# Side-chain swaps in a minibinder against a VapC family toxin

The target was a type II toxin-antitoxin system VapC family toxin from Acidobacteriota.

Target sequence: MGLKPIYVYLDSCLVIYLVEEHQIFAPLLENYIENTPDLIFVVSDLTEMECLVIPFRKNNQRLIEKFYDWFNQAKIVSLNKEIFHQAAQLRADFSSLKTPDALHLATAIHHNCHEFWTNDNRLDKVSPNLVKNILTN

Starting binder: NFASLSPSAQRRRLARLARRVLEGIKAAGGNDPDSPEIRQALRILFRQLERILGNYEAVYNLFRDNGLDDLAAWYREMR

The predicted pose of the binder on its target:
């Protein structure tokens, strides 16, 4: 219990793979998680919004509950004006970076996450010391 | 945690991972590694196994020893 945890900001797509138990990618992601000791997942209010759009649209109460159960086990952080300004700077520096990705990255940076896990190759270039693309070939 | 498991328990865990991935590929309706999604999944699986087991022969033998003939064949072909 005295070990220092590693804080990992988790991209919404990966949360969806885990909660919906994607037949191929969930086992691969779970294996990577098992090999990363003392891990704490960090997500944000934006993550919750992105994950719940389709479950709300489909009125799928069981899936909504599965997402809430998963969120209750993660560290959920809020966005603030400093994060929006950091996201603006990221987009200014990387013109192909879309607003949701910039907000996620800025949130991970603002809250001092050790790693940012994603399956999007385009994010590798934005913050190479932070971003870890765990589902690329 | 995986690192605290015995070597035989680690191999059993890895064989279960490989079987779950194979079953997911078959449920998606493909035995054809030309699909970009299936090819990506296989490359990830092979990379994870190689990192843990150390070399090609160890991964290949994991597949053969556990009756995962489709994975063994794809692994050889995609090498």
């Amino acid at each position: 219990m005295g070990l220092k945890p590693i804080y990992v900001y988790l991209d919404s797509c990966l949360v969806i793979y885990l909660v919906e138990e994607h037949q191929i990618f969930a086992p691969l992601l779970e294996n990577y998680i098992e090999n990363t000791p003392d891990l704490i997942f960090v997500v944000s209010d934006l993550t919750e919004m992105e994950c719940l759009v389709i479950p709300f649209r489909k009125n799928n109460q069981r899936l909504i509950e599965k997402f809430y159960d998963w969120f209750n086990q993660a560290k959920i952080v809020s966005l603030n004006k400093e994060i929006f300004h950091q996201a603006a700077q990221l987009r200014a520096d990387f013109s192909s970076l879309k607003t949701p990705d910039a907000l996620h990255l800025a949130t991970a940076i603002h809250h001092n996450c050790h790693e940012f896990w994603t399956n999007d190759n385009r994010l590798d270039k934005v913050s190479p010391n932070l971003v870890k693309n765990i589902l690329t070939n | 945690n995986f690192a605290s498991l015995s070597p035989s328990a680690q191999r059993r865990r890895l064989a279960r991972l490989a079987r779950r991935v194979l079953e997911g590929i078959k449920a998606a309706g493909g035995n054809d590694p030309d699909s970009p999604e299936i090819r990506q999944a296989l490359r990830i699986l092979f990379r994870q196994l190689e990192r843990i087991l150390g070399n090609y022969e160890a991964v290949y033998n994991l597949f053969r020893d556990n009756g995962l003939d489709d994975l063994a064949a794809w692994y050889r072909e995609m090498r």

Every structure and every effect on binding reported here was computed, not measured.

## Trial 1

The starting design served as the first lead and received A27Y+A41F+R43T+Q48W. Binder Q48 had hydrogen-bonded to target N31 and the L28 backbone, and R43 had rested on target N137. A27 had grazed target Q23, and A41 target I24, F25 and L28.

Once the swaps were made, the predicted interaction was severely undermined. No reliable bound arrangement emerged. Tryptophan could not have reproduced glutamine's hydrogen bonding, and the added rings may have crowded the interface, but no single swap could be blamed.

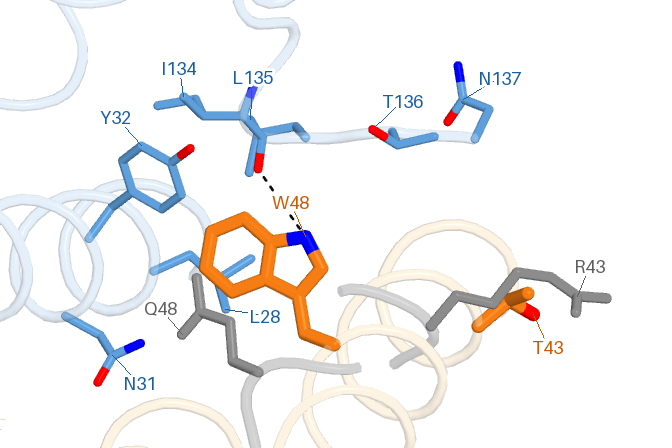
Q48W and R43T near target L28, N31 and N137, with old side chains in gray, new ones in orange and target residues in blue. Throughout, dashed lines are the polar contacts of just the one model drawn; the description keeps to bonds found in a majority of the models.

## Trial 2

Q40M+I44L+R47D+Q48F altered the binder's second helix. Q40 had touched target F25, and I44 target L28 and L135. Q40, R47 and Q48 had hydrogen-bonded to the target backbone at L135, N137 and L28, respectively.

The predicted call: far worse. The binder could not be placed with confidence. Replacing the side chains that bonded to the target backbone probably removed interactions that held this helix in register.

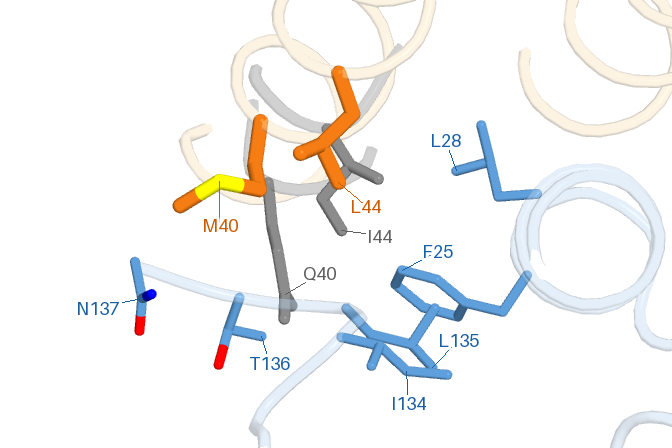
I44L and Q40M beside target F25, L28 and L135.

## Trial 3

F2A+L17K replaced a loop residue lying against target N35 and a first-helix leucine covering target P27, L28 and N31.

Introducing the pair lowered predicted binding, and it was set aside. A2 made no lasting contact, and binder Q40 slipped off target F25. K17 still met target N31 and formed a salt bridge with target E34, but left P27 and L28. The new charge pair apparently did not repay the lost nonpolar packing.

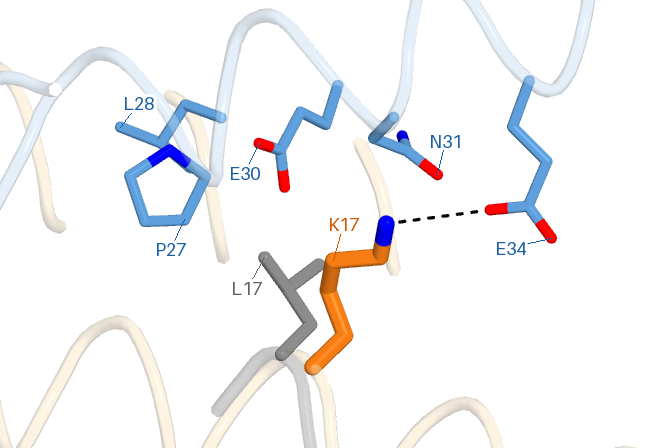
L17K with target P27, L28, N31 and E34.

## Trial 4

In A28E+G29A+I44V+L49V, the main contact residue was I44, seated against target L28 and L135. A28 had only brushed target Q23, while G29 and L49 had no consistent partner on the target.

In a word, the prediction was better, and this design became the current lead. V44 kept the same partners with a smaller side chain, and binder E28 settled against target I24. The added contact or an easier fit for valine may have helped, although the swaps were not tested apart.

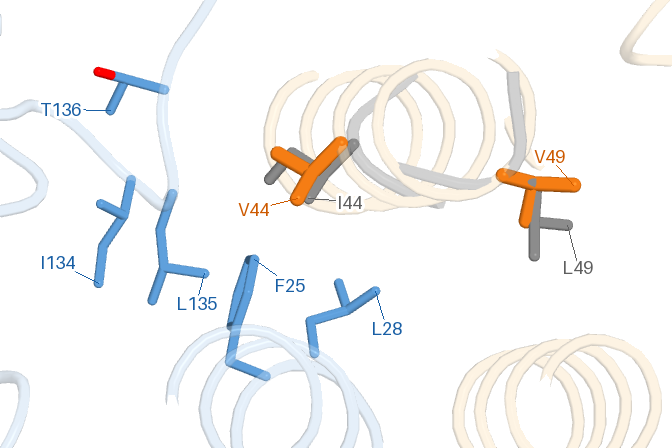
I44V and L49V, shown with target F25, L28 and L135.

## Trial 5

E23K+Q48L paired a position off the interface with the glutamine that bonded to target N31 and the L28 backbone.

With both swaps made, the modelled interaction weakened, so the current lead stayed. K23 found no partner, L48 only skimmed target N31, and binder F2 left target N35. Leucine is close to glutamine in size but has no amide, which made the missing hydrogen bonds the likeliest cause.

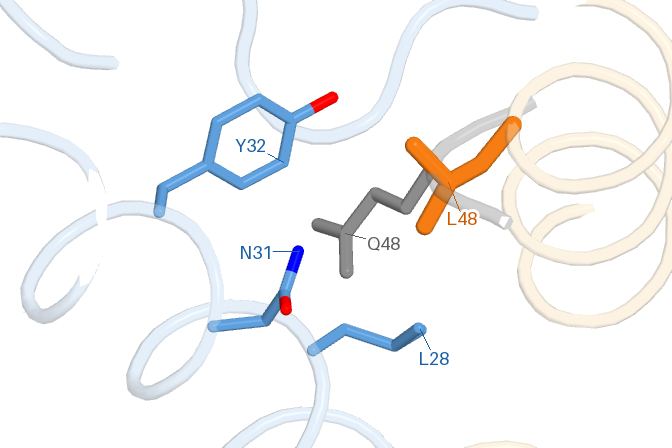
Q48L next to target L28, N31 and Y32.

## Trial 6

N31V+A41G changed binder N31, which had no stable target contact, and A41, which sat against target F25 in the current lead.

The computed call: better, and both swaps were carried forward. V31 remained off the interface, G41 lightly touched target I24, F25 and L28, and binder Q40 lost a contact with target T136. These contacts did not explain the gain. Glycine usually costs helix stability, but removing a methyl group here may have let the surfaces fit more comfortably.

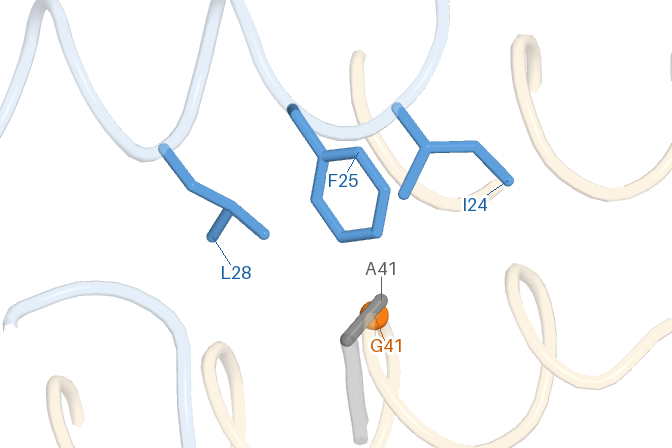
A41G opposite target I24, F25 and L28.

## Trial 7

L17R+I25A+E37V+R43Y spanned both interface helices. L17 had lain across target P27, L28 and N31, while I25, E37 and R43 had met target I24, F25 and N137, respectively.

Introducing the set sharply reduced predicted binding, and no credible complex was found. A charge at position 17 and a shortened side chain at 25 plausibly stripped nonpolar cover from the target helix, though the other swaps may have contributed.

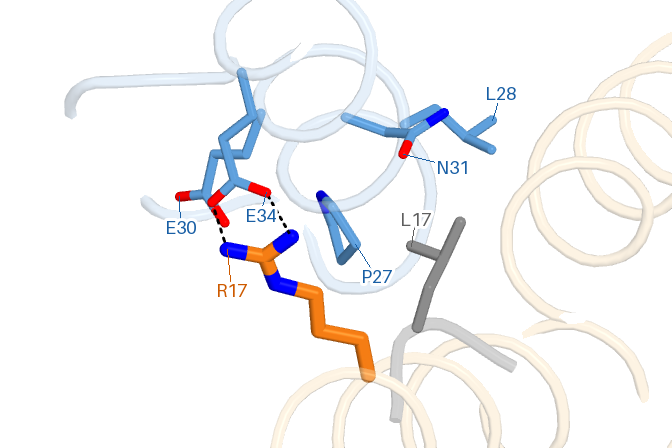
L17R among target P27, L28, N31 and E34.

## Trial 8

G24Q+R43H replaced a glycine just touching target Q23 and I24, and the arginine leaning on target N137.

Summed up briefly, the prediction was much worse. No dependable binding geometry remained to inspect. Glycine lets a helix approach another surface closely, so glutamine may have lacked room, but an effect of H43 could not be excluded.

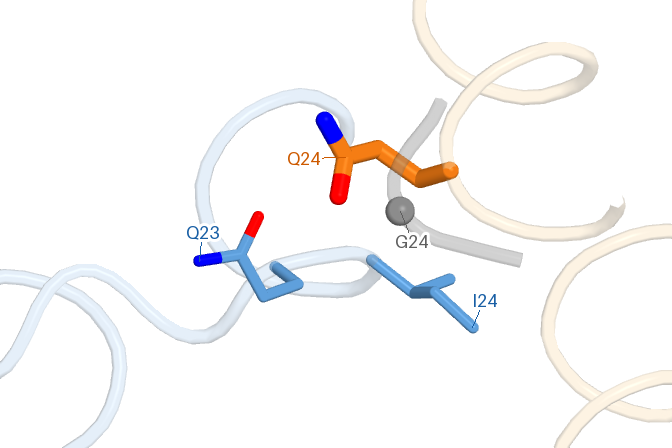
G24Q beside target Q23 and I24.

## Trial 9

R20M+E37L exchanged charged side chains for nonpolar ones. R20 had rested on target P27 and formed a salt bridge with target E30, and E37 had contacted target F25.

Once these were in place, the predicted interaction was weaker than the current lead's. M20 retained the packing but lost the salt bridge, while L37 reached target H22 as well as F25. The extra contact seemed to be worth less than the charge pair.

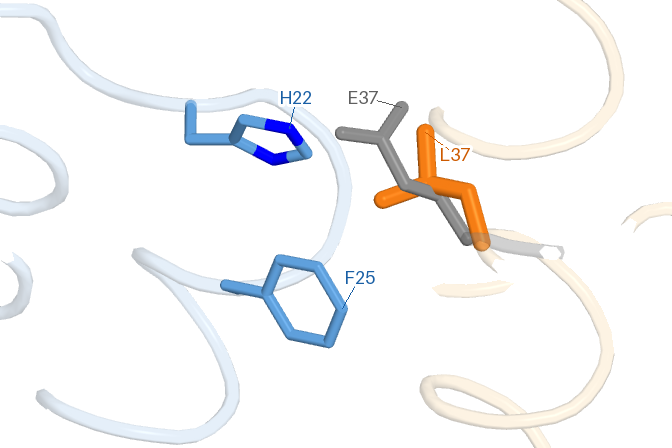
E37L with target H22 and F25.

## Trial 10

E23P+R47I altered E23, which made no regular target contact, and R47, which in the current lead hydrogen-bonded to the backbone of target T136.

The predicted call: about the same, and the swaps were not kept. P23 stayed clear of the target, I47 grazed target T136 and N137, and binder V21 gained contact with target P27. The arginine's hydrogen bond appeared dispensable, unless the new packing offset its loss.

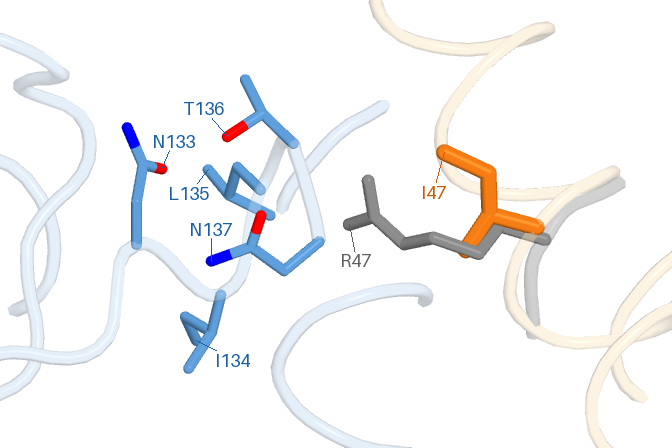
R47I near target T136 and N137.

## Trial 11

A9E+G41A changed a residue away from the target and restored alanine at position 41, where glycine had faintly touched target I24, F25 and L28.

Introducing them lowered computed binding, so glycine was retained. E9 made no persistent contact, and A41 pressed on target F25 again. Together with trial 6, this suggested that glycine suited the spot better despite touching less, although each comparison included a second swap.

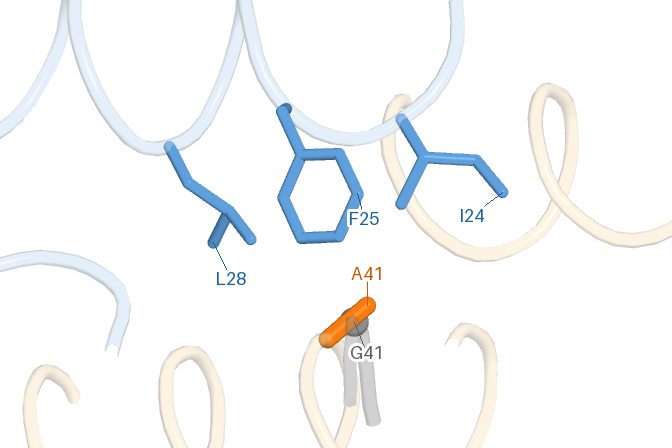
G41A facing target I24, F25 and L28.

## Trial 12

V21A+I25V trimmed neighbouring nonpolar side chains on the first helix. V21 had sat against target L28, and I25 against target I24.

In short, the modelled result was far worse, with no trustworthy placement of the binder. Both swaps were chemically mild, but together they probably left the helix too little reach to bury those target side chains.

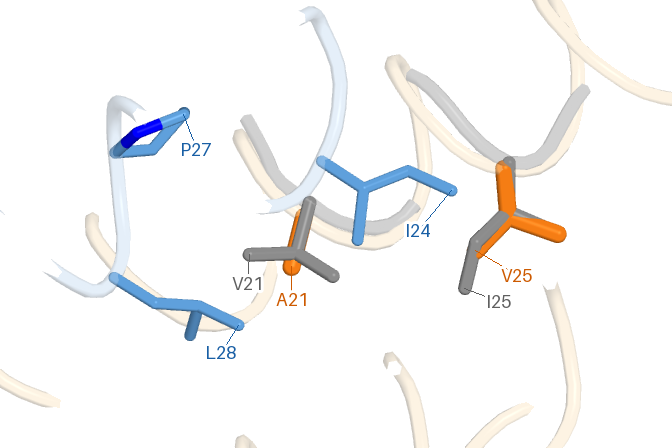
V21A and I25V alongside target I24, P27 and L28.

## Trial 13

R13M+G24N replaced the arginine that formed a salt bridge with target E34 and the glycine bordering target Q23 and I24.

After these swaps, the predicted interaction was greatly weakened, and the bound structure was uncertain. Methionine could not supply the charge, and asparagine may have met the crowding suspected for glutamine in trial 8. Either could have accounted for the loss.

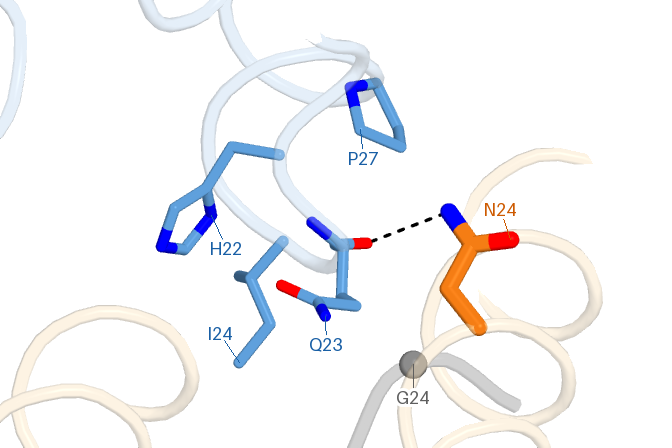
G24N with target Q23, I24 and P27.

## Trial 14

R20Y+G24Y put aromatic rings on successive helical turns. R20 had engaged target P27 and E30, while G24 had lain at the edge of target Q23 and I24.

The computed call: far worse. Y20 kept target P27 and hydrogen-bonded to target Q23 and its backbone, and Y24 packed against target Q23 and I24. However, the salt bridge disappeared, and binder V21 and I25 came away from target L28 and I24. The rings likely propped the helix off the nonpolar patch, gaining contacts at their neighbours' expense.

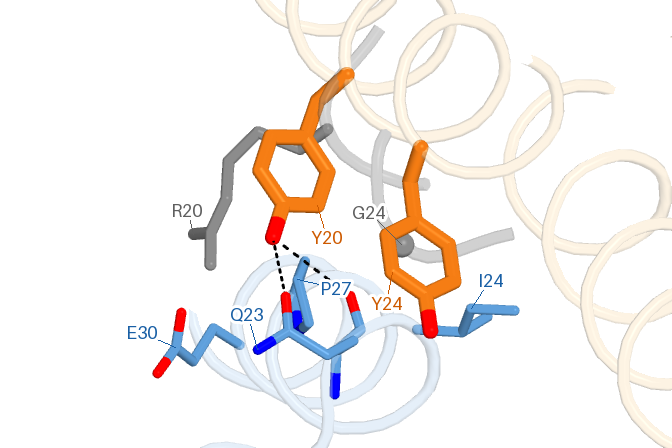
R20Y and G24Y near target Q23, I24, P27 and E30.

## Trial 15

R20Y+Q40N again replaced the partner of target P27 and E30, and shortened the glutamine that touched target F25 and bonded to the L135 backbone.

Introducing this pair cut predicted binding heavily. Y20 held only target P27, and N40 scarcely reached target F25, L135 and T136. Asparagine kept the amide but apparently could not deliver it far enough, so each helix lost a polar attachment.

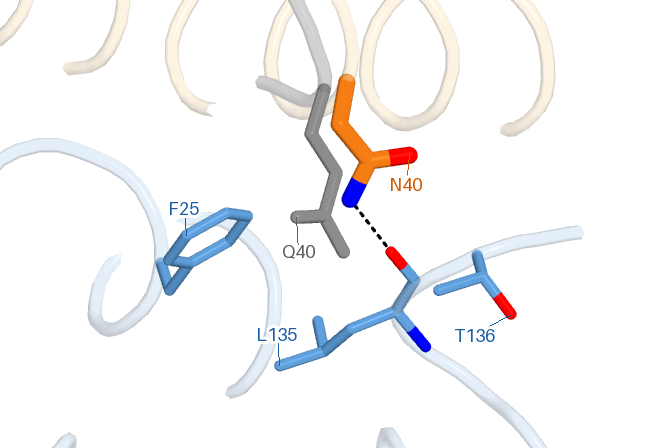
Q40N beside target F25, L135 and T136.

## Trial 16

I25N+L45Y changed the isoleucine resting on target I24 and the leucine resting on target L28.

The one-word prediction was worse, leaving the current lead in place. N25 hardly met target I24. Y45 still contacted target L28, but binder L17 and V21 no longer did. The polar asparagine probably matched its partner poorly, while tyrosine may have displaced the other side chains gathered around target L28.

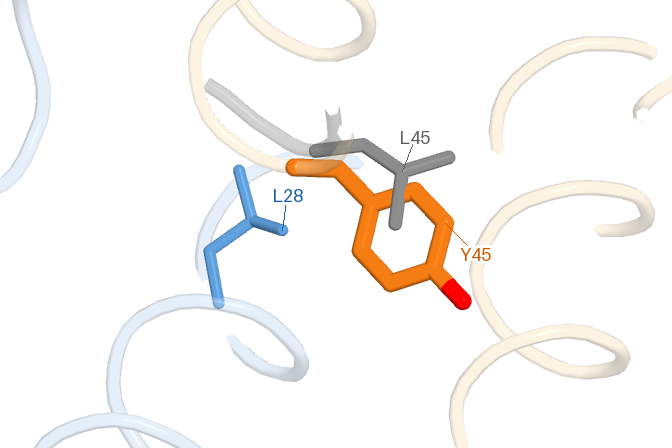
L45Y with target L28.

## Trial 17

E37S+I52P altered both ends of the second helix. E37 had leaned on target F25, and I52 had no sustained target contact.

Once both were made, the predicted interaction strengthened, and the design became the current lead. S37 kept its contact with target F25, P52 stayed off the interface, and binder E28 gained a hydrogen bond to target Q23. A smaller side chain at 37 or a proline-induced shift might have adjusted the fit, but their effects were not separated.

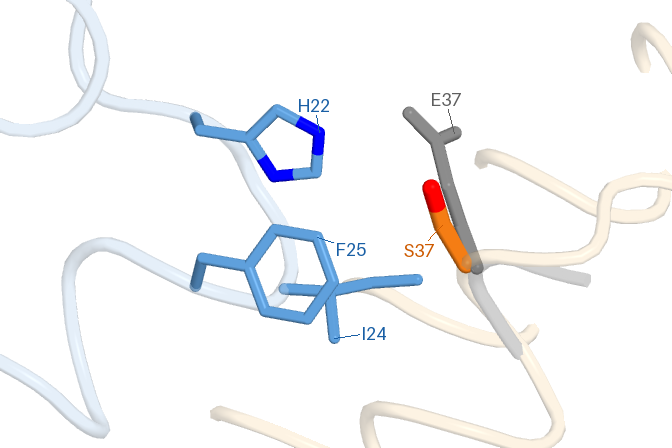
E37S near target H22, I24 and F25.

## Trial 18

F2S+Q40Y replaced F2, by then only brushing target N35, and Q40, which lay against target F25.

The predicted call: worse, and the swaps were dropped. S2 still brushed target N35, and Y40 spread over target F25, L135 and T136. Binder R51 gained a hydrogen bond to the backbone of target N137, but R13 traded its salt bridge with target E34 for a hydrogen bond to target N31, and E28 lost target Q23 and I24. The larger ring may have tilted the binder away from those partners.

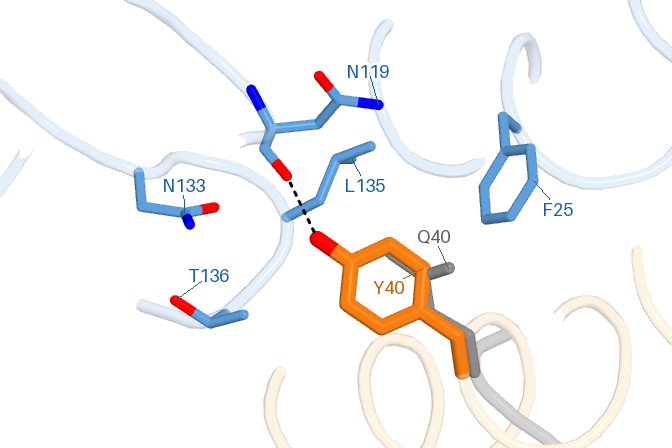
Q40Y among target F25, L135 and T136.

## The resulting design

The best design came from trial 17 and was predicted to bind far better than the start. It carried A28E+G29A+I44V+L49V, N31V+A41G and E37S+I52P.

Final binder: NFASLSPSAQRRRLARLARRVLEGIKAEAGVDPDSPSIRQGLRVLFRQVERPLGNYEAVYNLFRDNGLDDLAAWYREMR

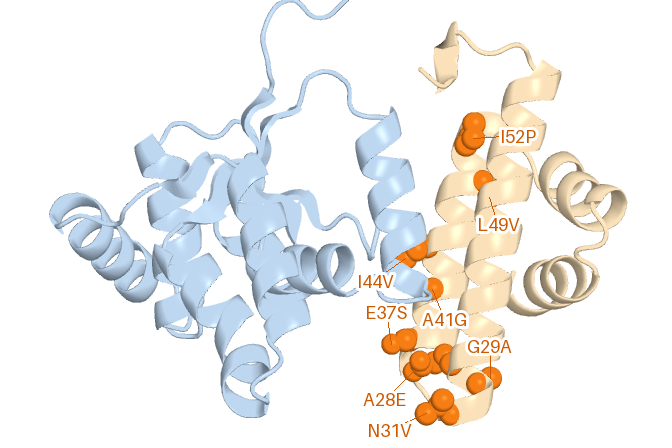
The whole final complex, with the target in pale blue, the binder in pale orange and side chains that differ from the start as orange spheres.

## What the predictions favored

The predictions favored moderately sized aliphatic side chains around target I24, P27, L28 and L135, supplied by binder L17, V21, I25, V44 and L45. Close to target Q23, I24 and F25, they favored small residues: glycine at binder positions 24 and 41 and, more tentatively, serine at 37.

Polar partners bordered this patch. Binder R13 and R20 paired with target E34 and E30, Q48 bonded to target N31 and the L28 backbone, and E28 engaged target Q23 and I24. Glutamine was preferred at binder position 40, against target F25, whereas position 47 appeared more tolerant.

Because swaps always came in groups, these preferences remained inferences. The predictions argued against enlarging binder G24 or G41, shrinking V21 and I25 together, making L17 or I25 polar, and giving up the salt bridges or the Q48 amide. They also disfavored new aromatic rings at the interface, where any contacts gained came with losses elsewhere.